# Nanobody design against a ribbon-helix-helix antitoxin

The target was a ribbon-helix-helix domain protein from Bacillota, the antitoxin component of a toxin-antitoxin system.

Target sequence: MMEAIYTFNGKDITMNVCLQIRAVVNIIQEQLNLSFEDAMLEFYRSETYKTLQQTENALWAESPEFITDMFFAEREGREF

Starting nanobody, numbered sequentially: EVQLVESGGGLVQAGGSLRLSCVASGITGGLYHMAWYRQPPGNERDWVATILRSQIFYADSVKGRFTVSRDNAKNTLYLQMNSLEPEDTATYYCWDVSRRIWGQGTLVTVSS

The two are predicted to dock like this:
């Protein structure tokens, strides 16, 4: 039995979260003109990513554009 | 600058009810993605509930007893707590998920 990495309300939402991570990293890559690996590192170091991993707050249910906007607000030190 | 201030905590007998308020100041986008957390004395912060626009999610331990509501005209998030038990004793915090801002907390003590 494979263990779920991410759960919410007793449901395995690992695929949902992974798809969101990929979508957000793709947007970051395009906007910052970074390699995939560098965009991943930028996102994984952020508080936005840590918040996304805490599935009970339901950030994973927002759009990738919303999550990316959170990331850039954090990065730029501005209010979201 | 956005700030969150909780109020409404206090001492209540088991089986009783309390209504907590979380008033936001300095917001421009409303209280659309918010959560309630609690920290029992000497323990880690536990998730209680999340409101995402019109969807509300509850931890199993409070489902059916606690209700979240929102009044956007007053920039206020509410937590209605019914059928309180001593295990509900904690400092309760509101959390703005997208802005990652915590309130200062309000203490709820449930006596047996």
């Amino acid at each position: 039995m494979m263990e779920a990495i991410y759960t919410f309300n007793g449901k395995d939402i690992t695929m949902n979260v992974c798809l969101q991570i990929r979508a957000v990293v793709n947007i970051i890559q395009e906007q910052l003109n970074l390699s995939f690996e560098d965009a991943m590192l930028e996102f994984y170091r952020s508080e936005t990513y840590k918040t996304l991993q805490q599935t009970e707050n339901a950030l994973w249910a927002e759009s990738p554009e919303f999550i990316t906007d959170m990331f850039f607000a954090e990065r730029e030190g501005r209010e979201f | 600058e956005v700030q969150l201030v909780e109020s409404g905590g206090g001492l209540v007998q088991a089986g009783g009810s309390l209504r907590l308020s979380c008033v936001a100041s300095g917001i421009t986008g409303g209280l659309y993605h918010m959560a309630w957390y609690r920290q029992p004395p000497g323990n880690e912060r536990d998730w209680v509930a999340t409101i995402l626009r019109s969807q509300i999610f509850y931890a199993d331990s409070v489902k059916g007893r606690f209700t979240v509501s929102r009044d956007n005209a007053k920039n206020t998030l509410y937590l209605q707590m019914n059928s309180l038990e001593p295990e509900d004793t904690a400092t309760y915090y509101c959390w703005d998920v997208s802005r990652r801002i915590w309130g200062q907390g309000t203490l709820v003590t449930v006596s047996s």

All structures and effects on binding described here were computed, and none was tested by experiment.

## CDR2 and CDR3

The first variant changed the binder's Thr50 to Leu and Arg53 to Asn, both in CDR2. Thr50 had hydrogen-bonded to the backbone of target Glu56 and rested against target Asn57, while Arg53 formed a salt bridge with target Glu62. Affinity was estimated to be far lower than that of the starting design, which remained the template. No reliable binding arrangement emerged. Leucine lacks the hydroxyl and asparagine the charge, so either loss could have mattered.

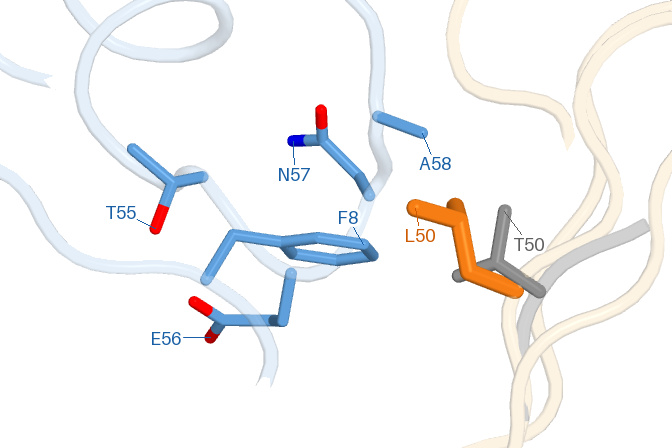
Thr50 to Leu, overlaid on the template's pose near target Glu56 and Asn57, with the old side chain gray, the new one orange and target residues blue. Each close-up shows one of several predicted models, with close polar atoms joined by dashes; the discussion ignores those that don't recur across predictions.

Thr50 to Leu was next paired with Arg100 to Leu in CDR3, where the arginine had lain against target Glu47 and formed a salt bridge with Glu74. According to the prediction, the pair made the binder much worse at holding the target. Its placement was uncertain, and again two polar interactions had been put at risk together.

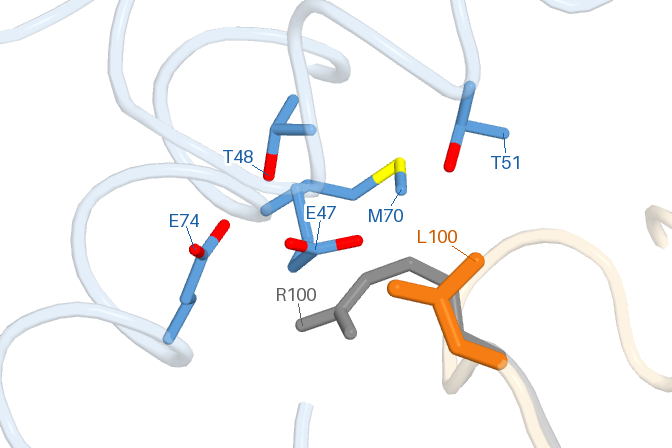
Arg100 to Leu, overlaid on the template's pose near target Glu47 and Glu74.

Thr50 to His and Arg100 to Ser altered the same contacts with target Glu56 and Glu74. The variant was classed as strongly affinity-reducing in the prediction and could not be placed reliably. Histidine can hydrogen-bond, but its ring may be too bulky so near the target backbone, and serine has little reach.

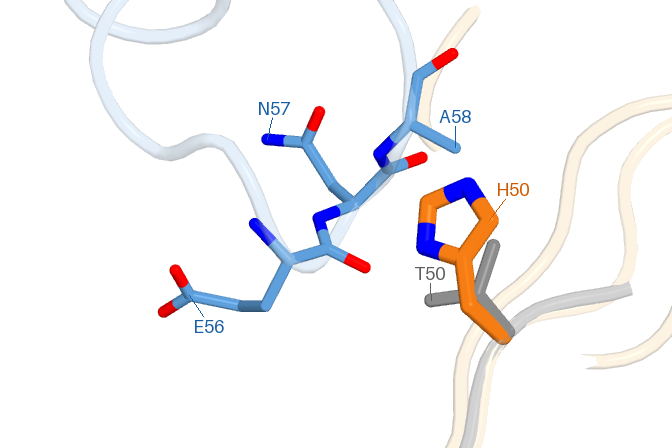
Thr50 to His, overlaid on the template's pose near target Glu56, Asn57 and Ala58.

Phe57 to Ile in CDR2 came with Val97 to Ser in CDR3. The phenylalanine had touched target Phe8 and Ala58, and the valine target Asn57. With these edits, the modeled binder appeared to bind far less tightly. Its position was unresolved, perhaps because both replacements offered less nonpolar surface.

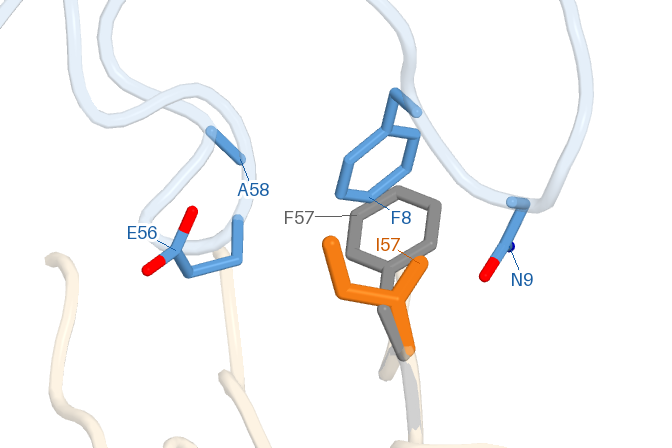
Phe57 to Ile, overlaid on the template's pose near target Phe8 and Ala58.

Another variant changed Phe57 to Leu, beside target Phe8, and Arg100 to Glu, at the salt bridge with target Glu74. Following these edits, the binder was predicted to bind much more weakly. No dependable complex resulted. An aromatic ring was gone, and the new carboxylate would probably be repelled by target Glu47 and Glu74.

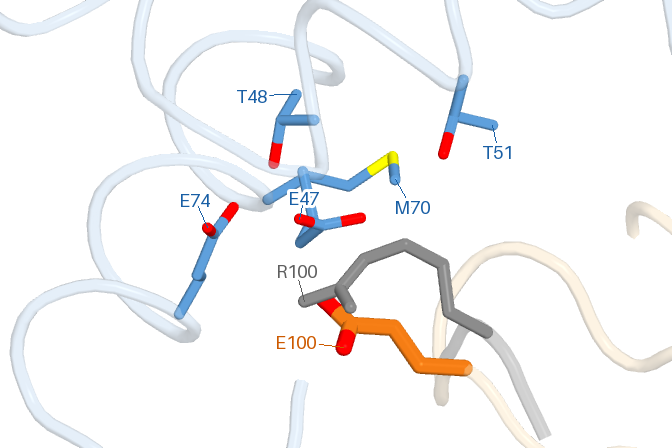
Arg100 to Glu, overlaid on the template's pose near target Glu47 and Glu74.

Phe57 to Tyr and Arg100 to Lys addressed the same two sites, at target Phe8 and Glu74. Predicted affinity improved greatly, and this variant became the template. Tyr57 kept target Phe8 and Ala58 and added Trp60, while Lys100 retained the salt bridge and touched target Glu47 and Thr48. Preserving the ring and the charge while adjusting their fit may have helped, though neither edit was tried alone.

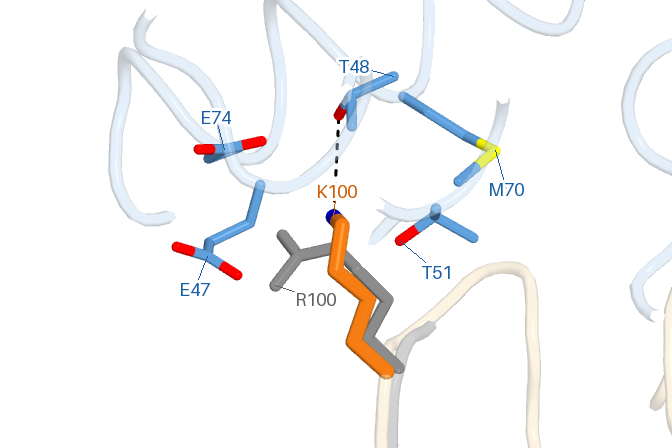
Arg100 to Lys, with target Glu47, Thr48 and Glu74.

## The CDR1 edge and position 57

Ile27 to Tyr, at a CDR1 position that only grazed target Glu79, was combined with Tyr57 to Leu, at the contact with target Phe8, Ala58 and Trp60. Affinity was estimated to fall far below the template's. Tyr27 remained peripheral and Leu57 kept only Phe8, although binder Tyr37 now met target Glu56. The shrunken contact at position 57 was the likelier cause.

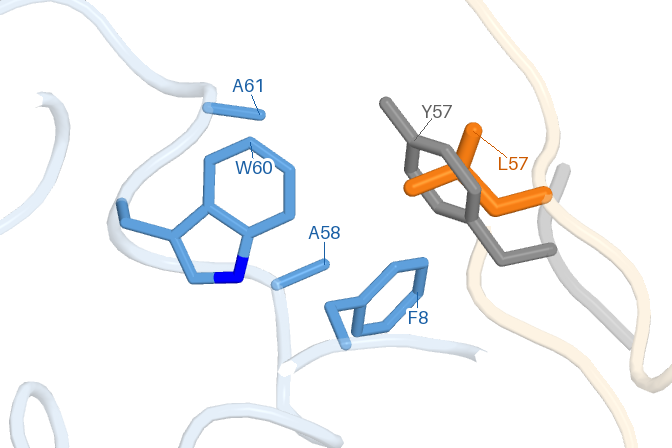
Tyr57 to Leu, with target Phe8, Ala58 and Trp60.

## CDR3 near the target's Met70

The next edits were Ser98 to Pro and Lys100 to Leu. In the template, Ser98 touched target Phe80, and Lys100 met target Glu47, Thr48 and Glu74. The prediction made the binder better at holding the target, and both edits were carried forward. Pro98 lay against target Phe66, Met70 and Phe80, and Leu100 against Thr51, Met70 and Glu74. Nonpolar contact around Met70, perhaps with a stiffer loop, seemed to outweigh losing the salt bridge and binder Thr28's hydrogen bonds to target Glu79. Leucine's presence here also pointed to Thr50 to Leu as the likelier problem in the second variant.

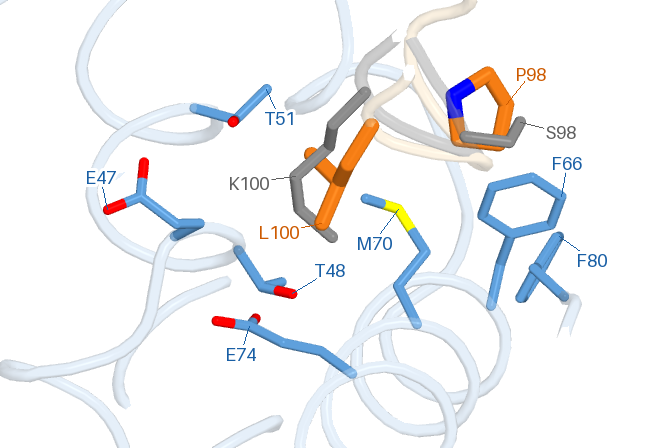
Lys100 to Leu and Ser98 to Pro, with target Thr51, Phe66, Met70, Glu74 and Phe80.

Pro98 to Ser and Leu100 to Arg restored the starting residues at these two contacts with target Met70. The computed classification was affinity-reducing. Ser98 touched target Phe66 and Phe80, while Arg100 met only Glu47 and formed no salt bridge. Neither reached Met70, a loss that new contacts from binder His33, Trp47 and Leu52 apparently did not offset.

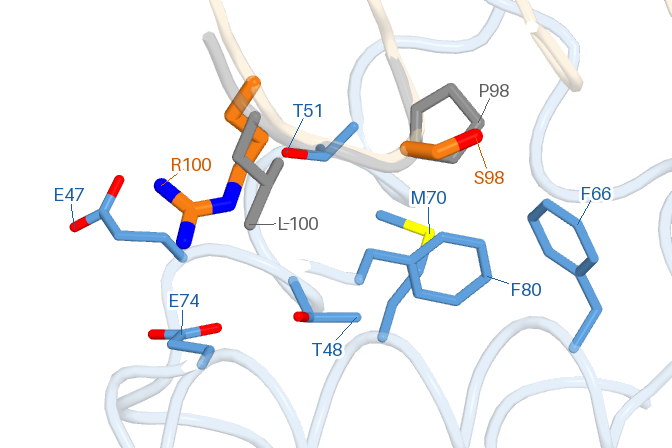
Leu100 to Arg and Pro98 to Ser, with target Glu47, Phe66, Met70 and Phe80.

Val97 to Ile and Leu100 to Trp enlarged the side chains facing target Asn57 and target Thr51, Met70 and Glu74, respectively. The modeled binder appeared to bind far less tightly, and its placement was unreliable. The indole may have been too large for the space leucine had filled.

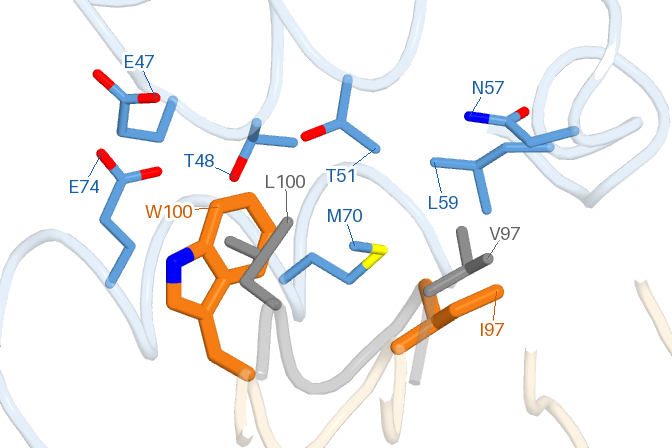
Leu100 to Trp and Val97 to Ile, with target Thr51, Asn57, Met70 and Glu74.

## The contacts at target Phe8 and Phe66

Tyr57 to Arg was tried with Pro98 to Arg. In this template the tyrosine touched target Phe8 and Asn9, and the proline target Phe66, Met70 and Phe80. The binder was expected to bind much more weakly afterward. No trustworthy arrangement was found, plausibly because long, charged side chains suited neither largely nonpolar site.

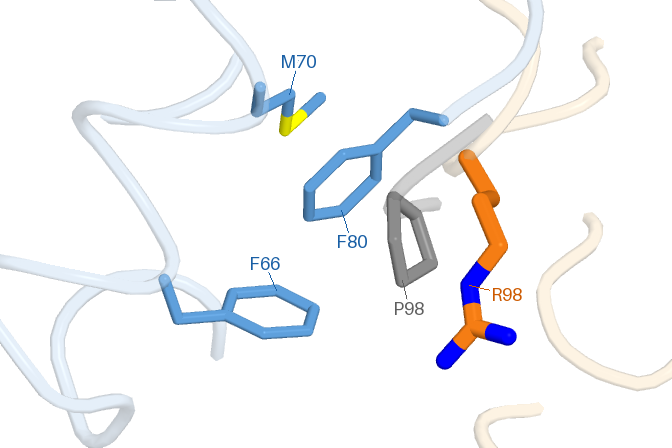
Pro98 to Arg, with target Phe66, Met70 and Phe80.

Tyr57 to Leu and Pro98 to Asn changed the same contacts with target Phe8 and Phe66. Computed affinity dropped sharply, and the complex was poorly defined. Position 57 again lacked a ring, and asparagine would have brought a polar amide to a hydrophobic patch.

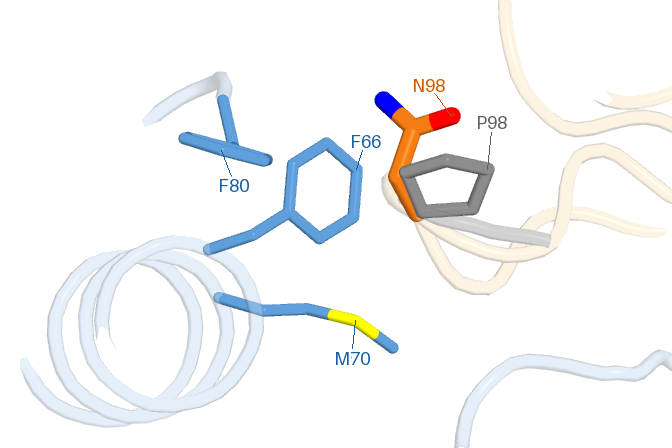
Pro98 to Asn, with target Phe66, Met70 and Phe80.

## Around the target's Glu56–Glu62 stretch

Thr50 to Lys and Tyr57 to Asp replaced the partners of target Glu56 and Asn57 and of target Phe8 and Asn9. Estimated affinity was far lower than the template's, with no convincing placement. Lysine was probably too long to mimic threonine's hydrogen bond, and aspartate offered little to a phenyl ring.

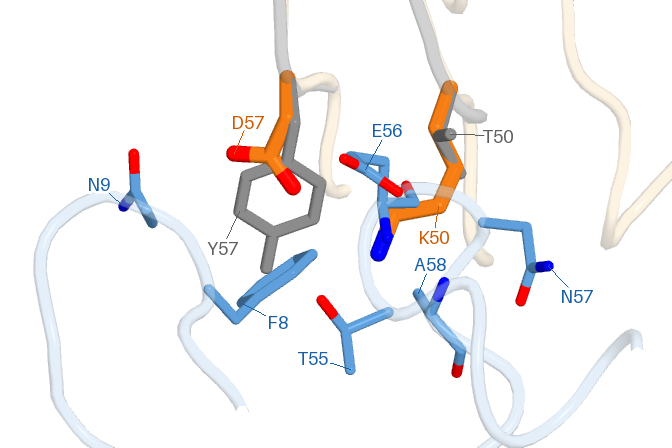
Thr50 to Lys and Tyr57 to Asp, overlaid on the template's pose near target Phe8, Asn9, Glu56 and Asn57.

His33 to Tyr in CDR1 accompanied Thr50 to His. His33 had hydrogen-bonded to target Glu62 and the backbone of target Asn57, next to Thr50's bond to Glu56. According to the prediction, the binder became much worse at holding the target. It could not be positioned with any certainty, and two larger side chains may have crowded this polar network.

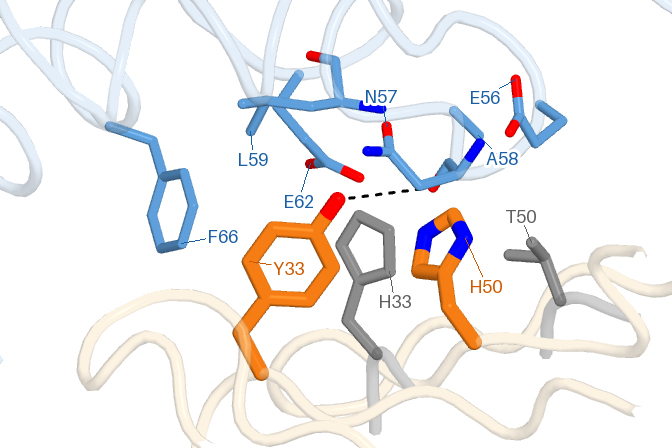
His33 to Tyr and Thr50 to His, with target Glu56, Asn57 and Glu62.

Tyr57 to Trp, beside target Phe8 and Asn9, was paired with Val97 to Ile, beside target Asn57. The prediction classed the variant as about affinity-neutral, and the template was kept. Trp57 added target Ala58, Ile97 held the valine's contact, and binder Tyr37 gained a hydrogen bond to target Asn57. The contacts did not explain the lack of gain. Isoleucine's apparent tolerance suggested that Trp100 had been the main problem in its earlier pairing.

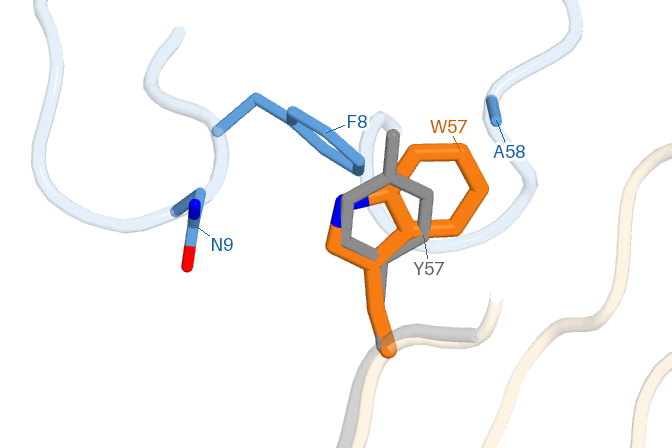
Tyr57 to Trp, with target Phe8, Asn9 and Ala58.

Tyr57 to Trp, at the same Phe8 site, was then combined with Trp95 to Arg in CDR3, where the tryptophan had rested on target Thr51 and Asn57. The modeled binder appeared to bind more tightly and became the template. Trp57 again touched target Phe8, Asn9 and Ala58, while Arg95 hydrogen-bonded to target Thr51. That bond, and a positive charge near an acidic target, may have helped, although Arg95 was never tried alone.

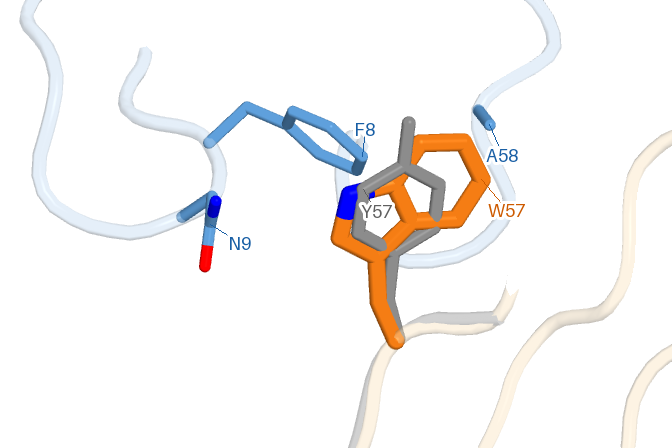
Tyr57 to Trp, with target Phe8, Asn9 and Ala58.

## CDR1, CDR2 and the middle of CDR3

His33 to Tyr, at the hydrogen bonds to target Asn57 and Glu62, came with Arg99 to His, at a CDR3 position that merely brushed target Phe80. The binder was predicted to bind much more weakly. Tyr33 bonded to the backbone of target Asn57 and Leu59 and touched Phe66, but lost Glu62, while His99 settled against Phe80. Despite some new contacts elsewhere, binder Trp47 lost its bond to the target's Glu56 backbone, and Val97 left target Asn57. The larger ring at position 33 may have displaced its neighbors.

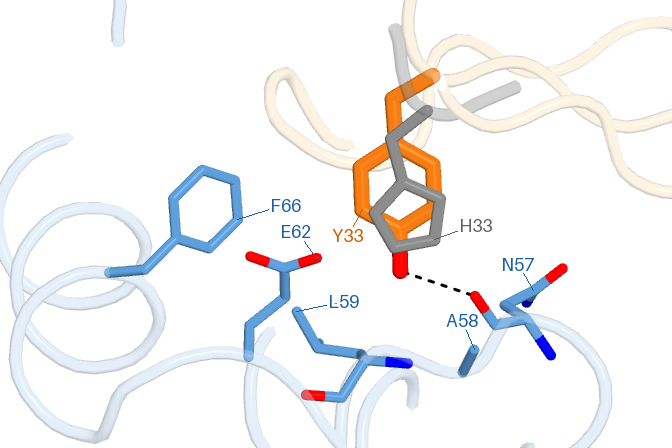
His33 to Tyr, with target Asn57, Leu59, Glu62 and Phe66.

Thr50 to Arg and Arg99 to Asn changed the hydrogen bond to target Glu56 and the marginal contact with target Phe80. Predicted affinity was greatly reduced, and no reliable complex formed. As with leucine, histidine and lysine, the replacement at position 50 was probably too large.

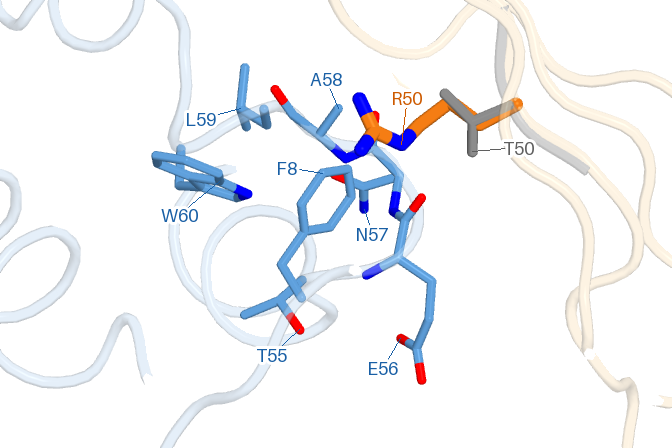
Thr50 to Arg, overlaid on the template's pose near target Glu56, Asn57 and Ala58.

Val97 to Leu and Pro98 to Val altered the contacts with target Asn57 and with target Phe66, Met70 and Phe80. Affinity was estimated to be far below the template's, and the binding arrangement was uncertain. Both replacements were hydrophobic, suggesting that side-chain shape or proline's backbone constraint also mattered.

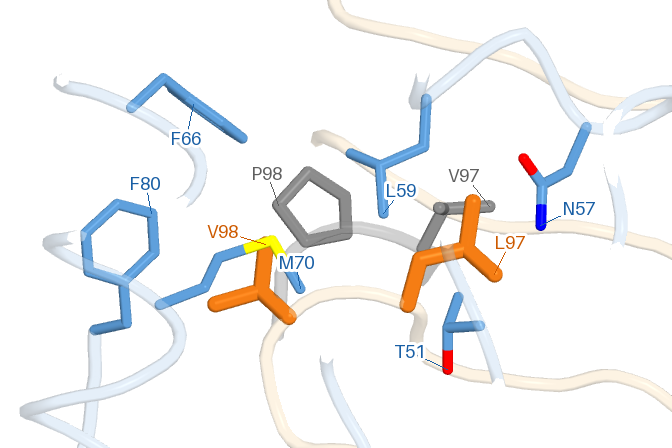
Pro98 to Val and Val97 to Leu, with target Asn57, Phe66, Met70 and Phe80.

## What the predictions favor

The best design carried Phe57 to Trp, Trp95 to Arg, Ser98 to Pro and Arg100 to Leu. It was predicted to bind far better than the starting design, with a confidently modeled interface.

Final sequence: EVQLVESGGGLVQAGGSLRLSCVASGITGGLYHMAWYRQPPGNERDWVATILRSQIWYADSVKGRFTVSRDNAKNTLYLQMNSLEPEDTATYYCRDVPRLIWGQGTLVTVSS

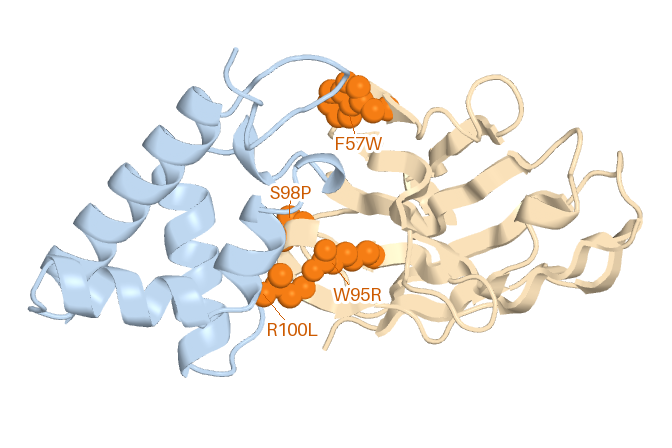
The final complex, with the target pale blue, the binder pale orange and side chains that differ from the start as orange spheres.

The predictions favored a polar core in which binder Thr50 and framework Trp47 hydrogen-bonded to the backbone of target Glu56, and His33 to target Glu62 and the Asn57 backbone. Binder position 57 did best with tyrosine or tryptophan against target Phe8. In CDR3, the preferred combination was Arg95 bonding to target Thr51, a β-branched residue such as Val97 against target Asn57, and compact, nonpolar Pro98 and Leu100 around target Met70. A salt bridge to target Glu74 was dispensable.

Because edits always came in pairs, the warnings are inferences. The predictions argued against larger residues at binder positions 33 and 50, a nonaromatic residue at 57, replacing Pro98, and glutamate or tryptophan at 100.